# Designing a minibinder against a GIY-YIG nuclease family protein

The target was a GIY-YIG nuclease family protein from Hyphomicrobiales.

Target sequence: MARLNNGDDGADGRPSAPYLRLAYVRGQTMKHSGLTGPFPLTFEGIEDAVKGGSPGVYALGSKDLQGRFAIMSLGRSDADIKERLRECIGAGTHFKFDYFQSEREAFERECELFHDIRPPGNFVHPGRPKGTTLRCPRCRIFGQQP

Starting binder sequence: SEEEERMEKVSKAAVRVATEMAAQHAITRPVERTVTVTIEVEGRPVAVELTVTLAPASGDPDQVAVEFRFRVLTPDEVQ

This is the structural model for those sequences.
């Protein structure tokens, strides 16, 4: 629940599917995530790899037959990345993640990854942390501060 | 909204198809699959032609890039 959709008119990744035609294309700019992992997305894998109490960003996915990681979705936690990853068990086989010092840093990194990777499971732009006026470092969906 | 519900369900279908494709292949070159899926949006069935592509990611030898596109089919196109 840390990610909110602020509206239908976002610049990137917006769902605009006309009734009859090719309506939506999601492609990836071919950049690596820079995140740590992959680790098994299991109770034991999370316990072994992740400390609680910190904001963070994560990628969920699965491996191909040679062990390469396919990123299927991204997310963040503004408070406790470990608890958020526990909630994600079942949404993929593996995860990557990093800790951040603040919800601002986690939000900004999530935005960068969303725009740079454009994973199939993320159809809307990351939402801002509640009560903030943060802006995305890659687009103007939230406008620019004066 | 109806558009947001549709996109959420199409995205979930794309992830499921991509996950199945990854489990069946070593992605050393692009692999593409097109399927027709039926999703439910506001209680009504919607037929969608979904194309998913997996390919080696440039810039990261240990990563697979996942892309998809879709279109909503007309009643005449449903097969």
């Amino acid at each position: 629940m840390a990610r909110l959709n602020n509206g239908d008119d976002g610049a990137d990744g917006r769902p605009s599917a006309p009734y009859l035609r090719l309506a939506y294309v999601r492609g990836q700019t071919m950049k690596h995530s820079g995140l740590t992992g992959p680790f098994p997305l299991t109770f034991e894998g999370i316990e072994d790899a992740v400390k609680g109490g910190s904001p963070g960003v994560y990628a969920l996915g699965s491996k191909d037959l040679q062990g390469r990681f396919a990123i299927m979705s991204l997310g963040r936690s503004d408070a406790d990345i470990k608890e958020r990853l526990r909630e994600c068990i079942g949404a993929g086989t593996h995860f990557k993640f990093d800790y951040f010092q603040s919800e601002r840093e986690a939000f900004e990194r999530e935005c960068e990854l969303f725009h740079d990777i454009r994973p199939p499971g993320n159809f809307v732009h990351p939402g801002r942390p509640k009560g903030t006026t943060l802006r995305c470092p890659r687009c103007r969906i939230f406008g620019q501060q004066p | 909204s109806e558009e947001e519900e549709r996109m959420e369900k199409v995205s979930k279908a794309a992830v499921r198809v991509a996950t199945e494709m990854a489990a069946q292949h070593a992605i050393t070159r692009p692999v593409e699959r097109t399927v027709t899926v039926t999703i439910e949006v506001e209680g009504r069935p919607v037929a969608v032609e979904l194309t998913v592509t997996l390919a080696p990611a440039s810039g990261d030898p240990d990563q697979v890039a996942v892309e998809f596109r879709f279109r909503v089919l007309t009643p005449d196109e449903v097969q």

All the structures and binding effects described here came from computer prediction, not from experiments at the bench.

## The binder's helix and the loop before its third strand

The first step put proline in place of the binder's Ser58, and predicted affinity held about level. In this loop, serine had rested against the target's Met30. Proline only grazed Thr29 and Met30, and the binder settled a little differently. The starting design remained the template, the best design so far and the basis for the next replacement.

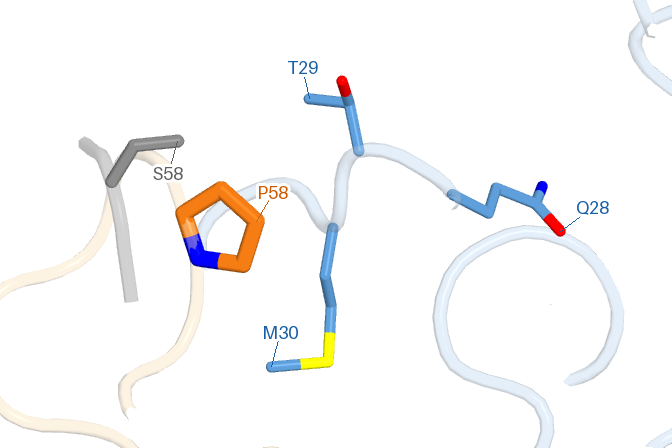
Proline (orange) in place of the binder's Ser58 (gray), with the target's Gln28, Thr29 and Met30 in blue. The close-ups each come from a single predicted structure, whose polar contacts are dashed; a bond that most other predictions lack is treated as absent in the text.

With alanine in place of Glu8, the binder was predicted to bind far worse. Glu8, on the first helix, had lain against the target's Phe123, whereas alanine made no lasting contact. The binder moved, its Glu67 left the target's Gly27, and its Glu3 came near the like-charged target Asp9. Alanine was probably too short to cover the aromatic ring as glutamate's carbon chain had.

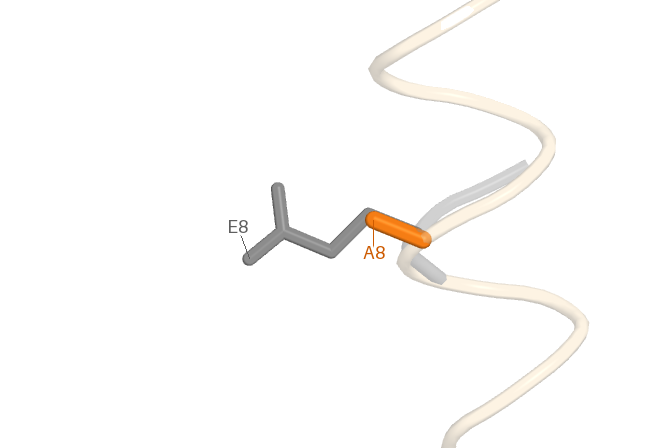
Alanine in place of Glu8, with the old binder overlaid on the new pose and no target residue close enough to draw.

Alanine in place of Asp62 also underperformed badly in silico. This loop residue had formed a backbone-to-backbone hydrogen bond with the target's Phe69, and the variant could not be placed on the target with confidence. Alanine can make the same backbone bond, so the contact alone did not explain the loss.

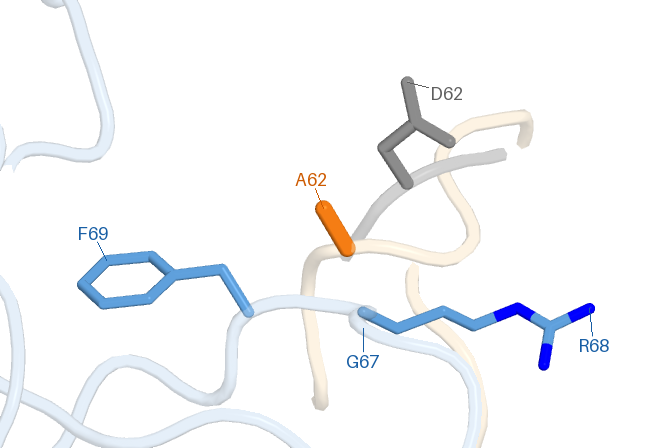
Alanine in place of Asp62, overlaid on the earlier design's pose beside the target's Gly67, Arg68 and Phe69.

Next came glutamate in place of Ala18, and predicted affinity fell steeply. The small helix residue had sat against the target's Met72, and without it no reliable binding arrangement emerged. A longer, charged side chain probably fitted poorly against that greasy surface. The template was still the starting design.

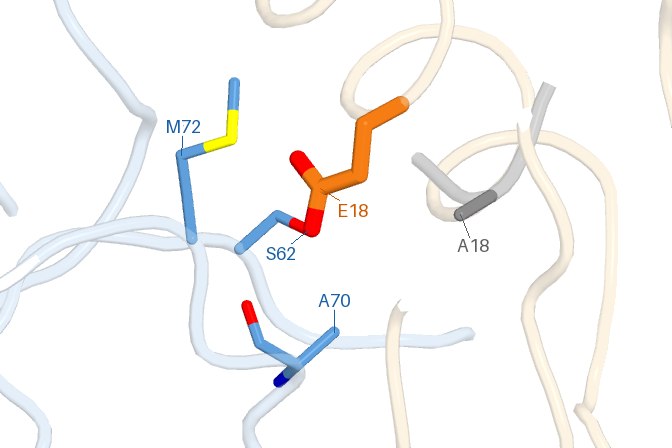
Glutamate in place of Ala18, near the target's Ser62, Ala70 and Met72.

## The third strand

Lysine in place of Glu67 made a better predicted binder. Glutamate had touched the target's Gly27 and hydrogen-bonded to the backbone of Gln28. Lysine kept the first contact and gave up the bond, so the contacts at this step offered no clear reason for the gain. The charge reversal may have suited the surroundings. This variant became the template.

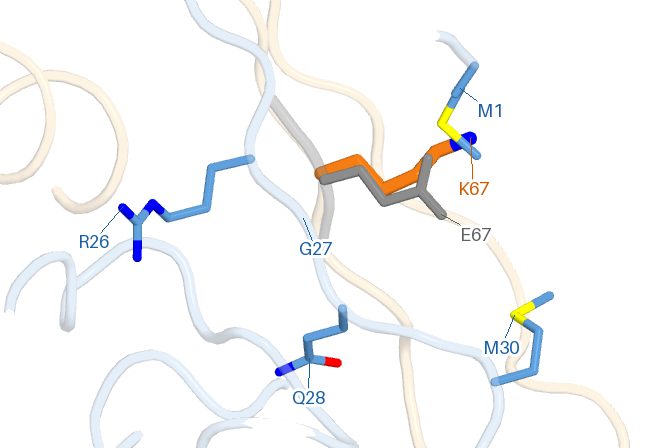
Lysine in place of Glu67, with the target's Arg26, Gly27, Gln28 and Met30.

Predicted affinity rose with glutamate in place of Gln63. In the template, glutamine had only brushed nearby target residues. Glutamate nestled against the target's His32, Ser33, Phe69 and Ile71, hydrogen-bonded to both the backbone and side chain of Ser33, and formed a salt bridge with Lys96. It is nearly the same size as glutamine, so the likely advantage was a negative charge that could pair with the lysine.

The binder also repositioned. Its Ala57 met the target's His32, the backbone of its Ser58 bonded to that same histidine, and its Val64 gained a backbone hydrogen bond with the target's Ile71. The design carrying both Lys67 and Glu63 became the template.

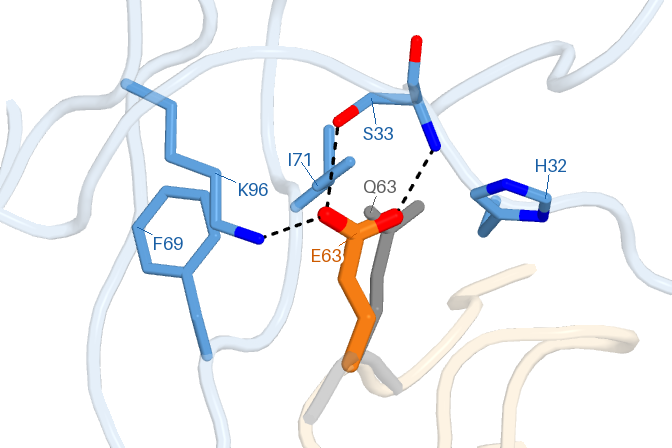
Glutamate in place of Gln63, with the old binder overlaid on the new pose, among the target's His32, Ser33, Phe69, Ile71 and Lys96.

## Around the helix and the sheet

Leucine in place of Gln24 left predicted affinity essentially unchanged. Both versions of this helix residue merely skimmed the target's Leu65, so the more hydrophobic side chain apparently had little surface to bury.

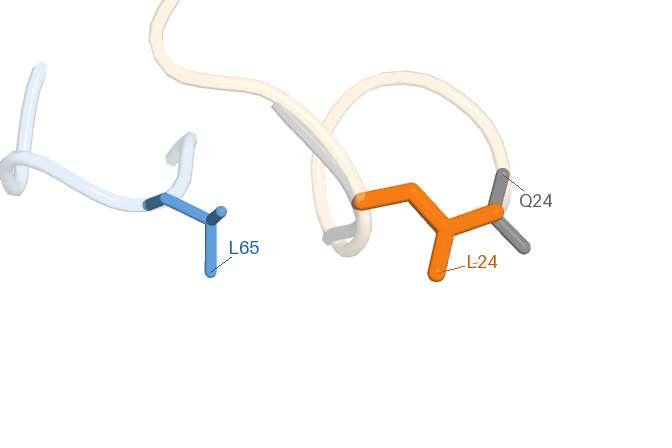
Leucine in place of Gln24 near the target's Leu65, with the old binder overlaid on the new pose.

A variant with phenylalanine in place of Val31 performed on a par with the template in silico. The position lies on the binder's first strand, and neither side chain engaged the target consistently.

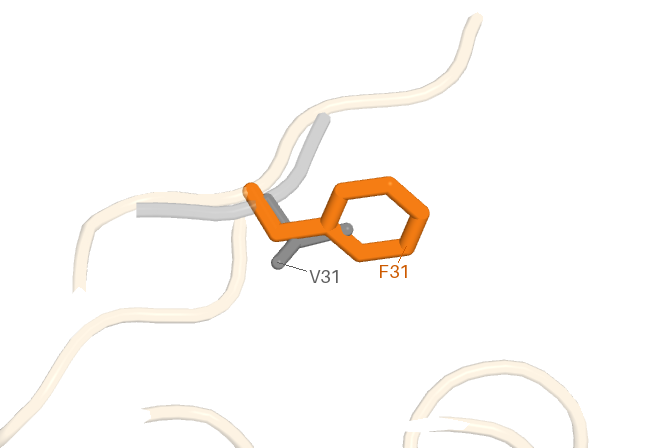
Phenylalanine in place of Val31, with the old binder overlaid on the new pose and no target residue within drawing range.

Tyrosine in place of Phe68 was predicted to bind about equally well. Either ring, projecting from the third strand, leaned on the target's Pro120. Aromatic rings stack well against proline, and the added hydroxyl brought no evident benefit.

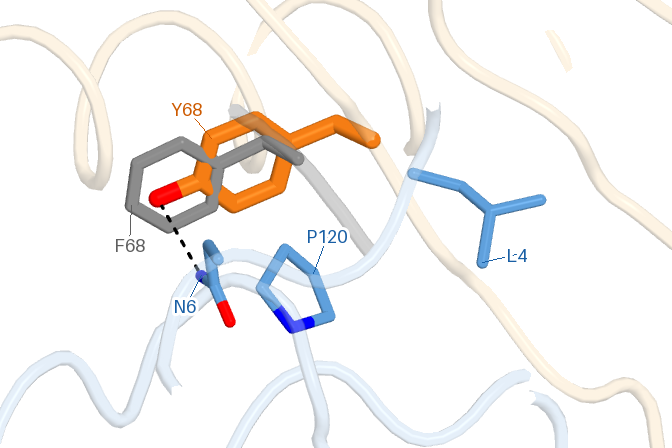
Tyrosine in place of Phe68, with the target's Leu4, Asn6 and Pro120.

Aspartate in place of Val31 gave a much poorer predicted binder. Like valine, it had no regular contact with the target, yet the binder shifted and its helix lost its hold: Met7 left the target's Phe123, Ser11 lost its hydrogen bond to the Pro120 backbone, and Val15 left Met72. New contacts, from binder Ser58 to target His32 and binder Val66 to target Ala70, did not compensate. Since phenylalanine had been tolerated, position 31 probably needed a hydrophobic residue to support the binder's own fold.

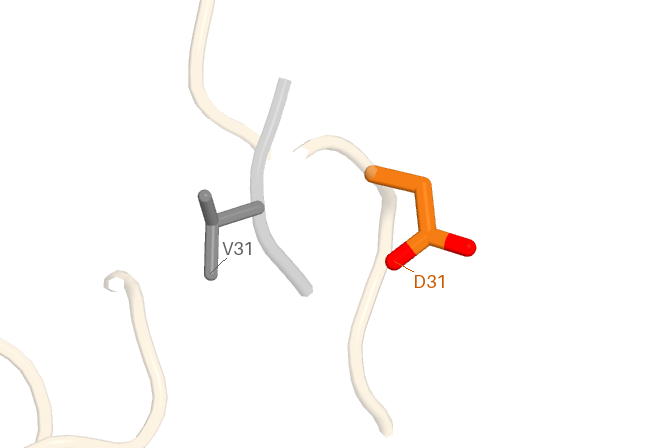
Aspartate in place of Val31, with the old binder overlaid on the new pose and no target residue near enough to show.

## The loop, the third strand and the face toward Phe123

Predicted affinity fell sharply with proline in place of Ala57. Alanine had rested on the target's His32, while proline only grazed Arg68. As the binder moved, its Ser58 lost the bond to His32, and its Ala65 and Lys67 came away from the target's Met30. Closer contact between binder Glu63 and target Lys96 was not enough. Proline's rigid ring may have prevented the loop from taking the shape this patch required.

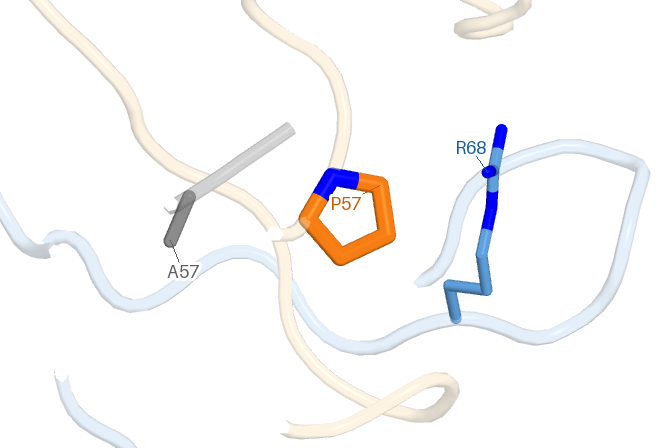
Proline in place of Ala57 near the target's Arg68, with the old binder overlaid on the new pose.

Lysine in place of Arg69 made no real difference in silico. The replacement preserved the positive charge at a third-strand position where, in this template, neither residue held on to the target.

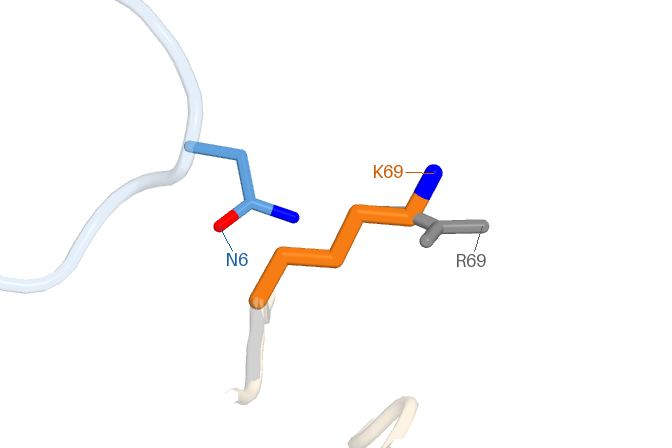
Lysine in place of Arg69 near the target's Asn6, with the old binder overlaid on the new pose.

With arginine in place of Glu8, predicted affinity stayed about where it was. Arginine lay against the target's Phe123 just as glutamate had. Taken with the earlier alanine result, this suggested that reach mattered more than charge, since both long side chains offer a stretch of carbon to the ring.

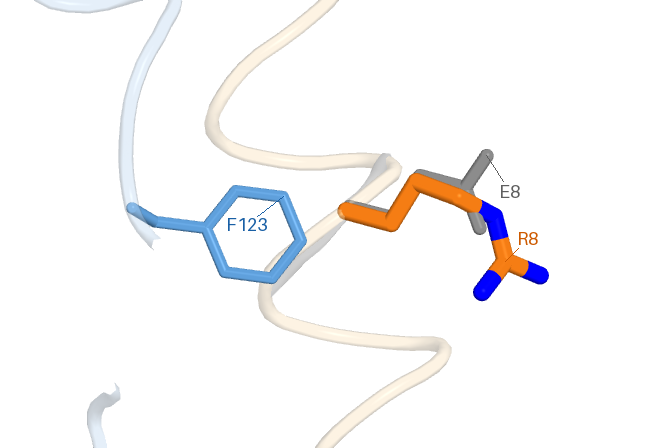
Arginine in place of Glu8 beside the target's Phe123, with the old binder overlaid on the new pose.

Isoleucine in place of Val64 was an equally good predicted binder. It retained valine's contacts with the target's Arg68 and Ala70 and the backbone hydrogen bonds to Phe69 and Ile71, and it also pressed against Phe69. Both residues are branched and suit a strand, and the extra carbon added no clear advantage.

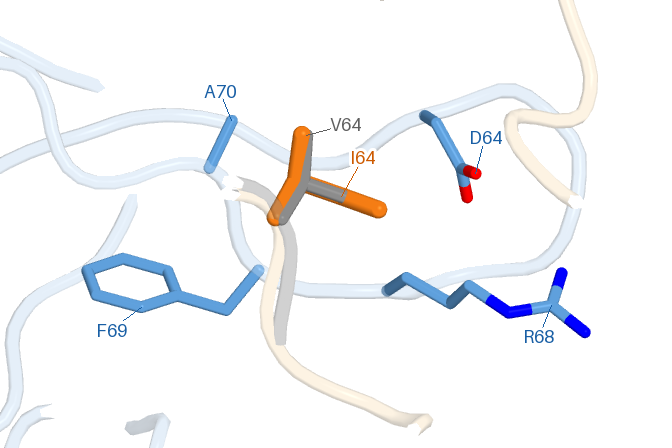
Isoleucine in place of Val64, with the old binder overlaid on the new pose, by the target's Asp64, Arg68, Phe69 and Ala70.

Glycine in place of Asp62 matched the template in silico. The backbone bond to the target's Phe69 survived, so the aspartate side chain was dispensable here. Glycine and aspartate both adopt turn geometries that alanine finds less comfortable, which could explain the earlier result, although alanine had been tried on a different template.

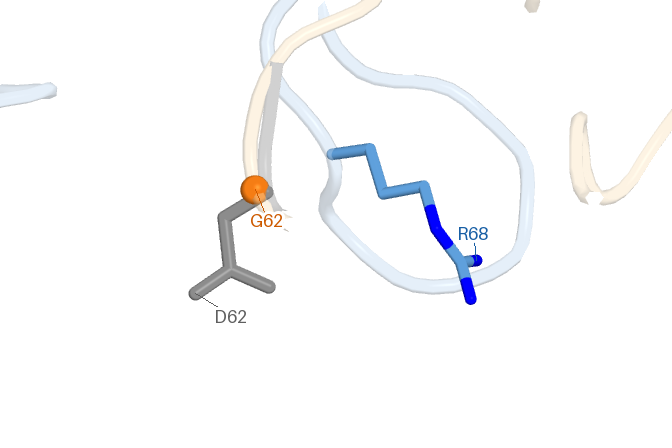
Glycine in place of Asp62 near the target's Arg68, with the old binder overlaid on the new pose.

## The first strand and the helix

Isoleucine in place of Val31 was predicted to bind much as the template did. It too stayed clear of lasting target contact, and its tolerance fitted the idea that this position served the binder's hydrophobic packing.

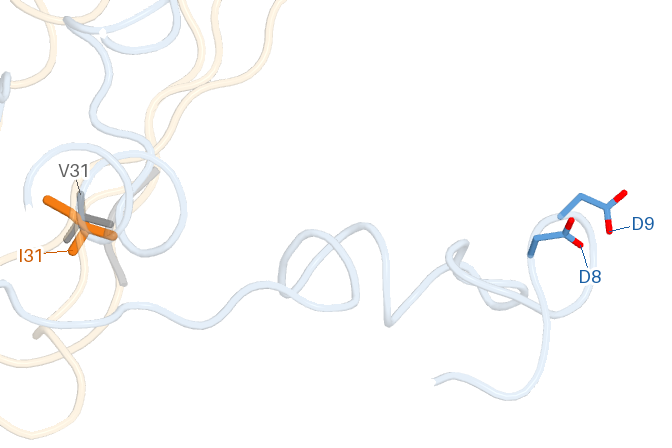
Isoleucine in place of Val31, with the target's Asp8 and Asp9.

Glutamate in place of Arg16 had no appreciable effect on predicted affinity. Neither residue had a settled partner on the target, which probably explained why this helix position accepted a charge reversal.

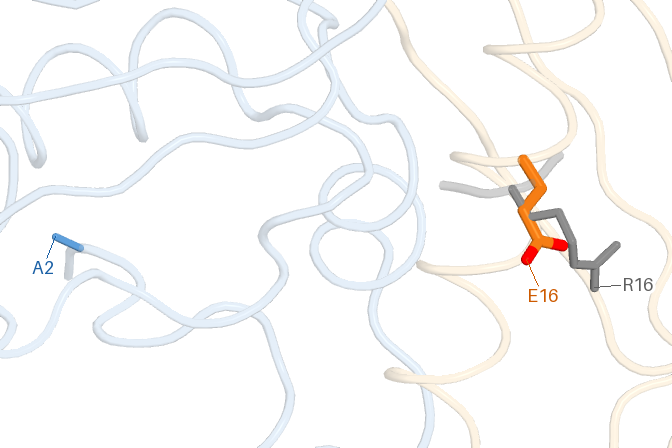
Glutamate in place of Arg16, with the target's Ala2.

## What this target wants from a binder

The best design carried forward just two replacements, lysine in place of Glu67 and glutamate in place of Gln63. It far outperformed the starting design in silico, and its interface was predicted with confidence.

Final binder sequence: SEEEERMEKVSKAAVRVATEMAAQHAITRPVERTVTVTIEVEGRPVAVELTVTLAPASGDPDEVAVKFRFRVLTPDEVQ

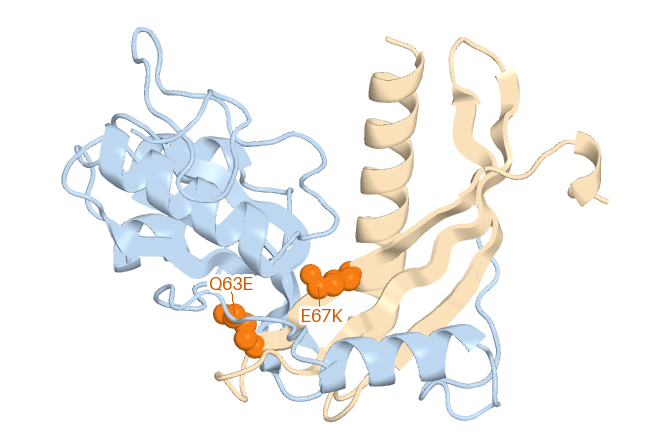
The final complex, with the target in pale blue, the binder in pale orange and the side chains that differ from the start as orange spheres.

The predictions favored a binder whose residues 62 to 64 paired, backbone to backbone, with the target's strand at Phe69 and Ile71. They favored glutamate at binder position 63, reaching the target's Ser33 and Lys96, and valine or isoleucine at 64. Lysine was preferred to glutamate at 67, and in the final model it touched the target's Met30 and hydrogen-bonded to the Ile117 backbone. An aromatic ring at binder position 68 covered the target's Pro120.

On the binder's helix, the predictions favored a long side chain of either charge at position 8, against the target's Phe123, and a small nonpolar one at 18, against Met72. Binder Met7, Ser11 and Val15 completed that face, though they were never varied. In the loop, alanine at 57 sat well against the target's His32, and either aspartate or glycine served at 62.

The replacements to avoid, by these predictions, were alanine at 8 or 62, glutamate at 18, proline at 57 and aspartate at 31. That last position did best with a hydrophobic residue, even though it made no sustained contact with the target.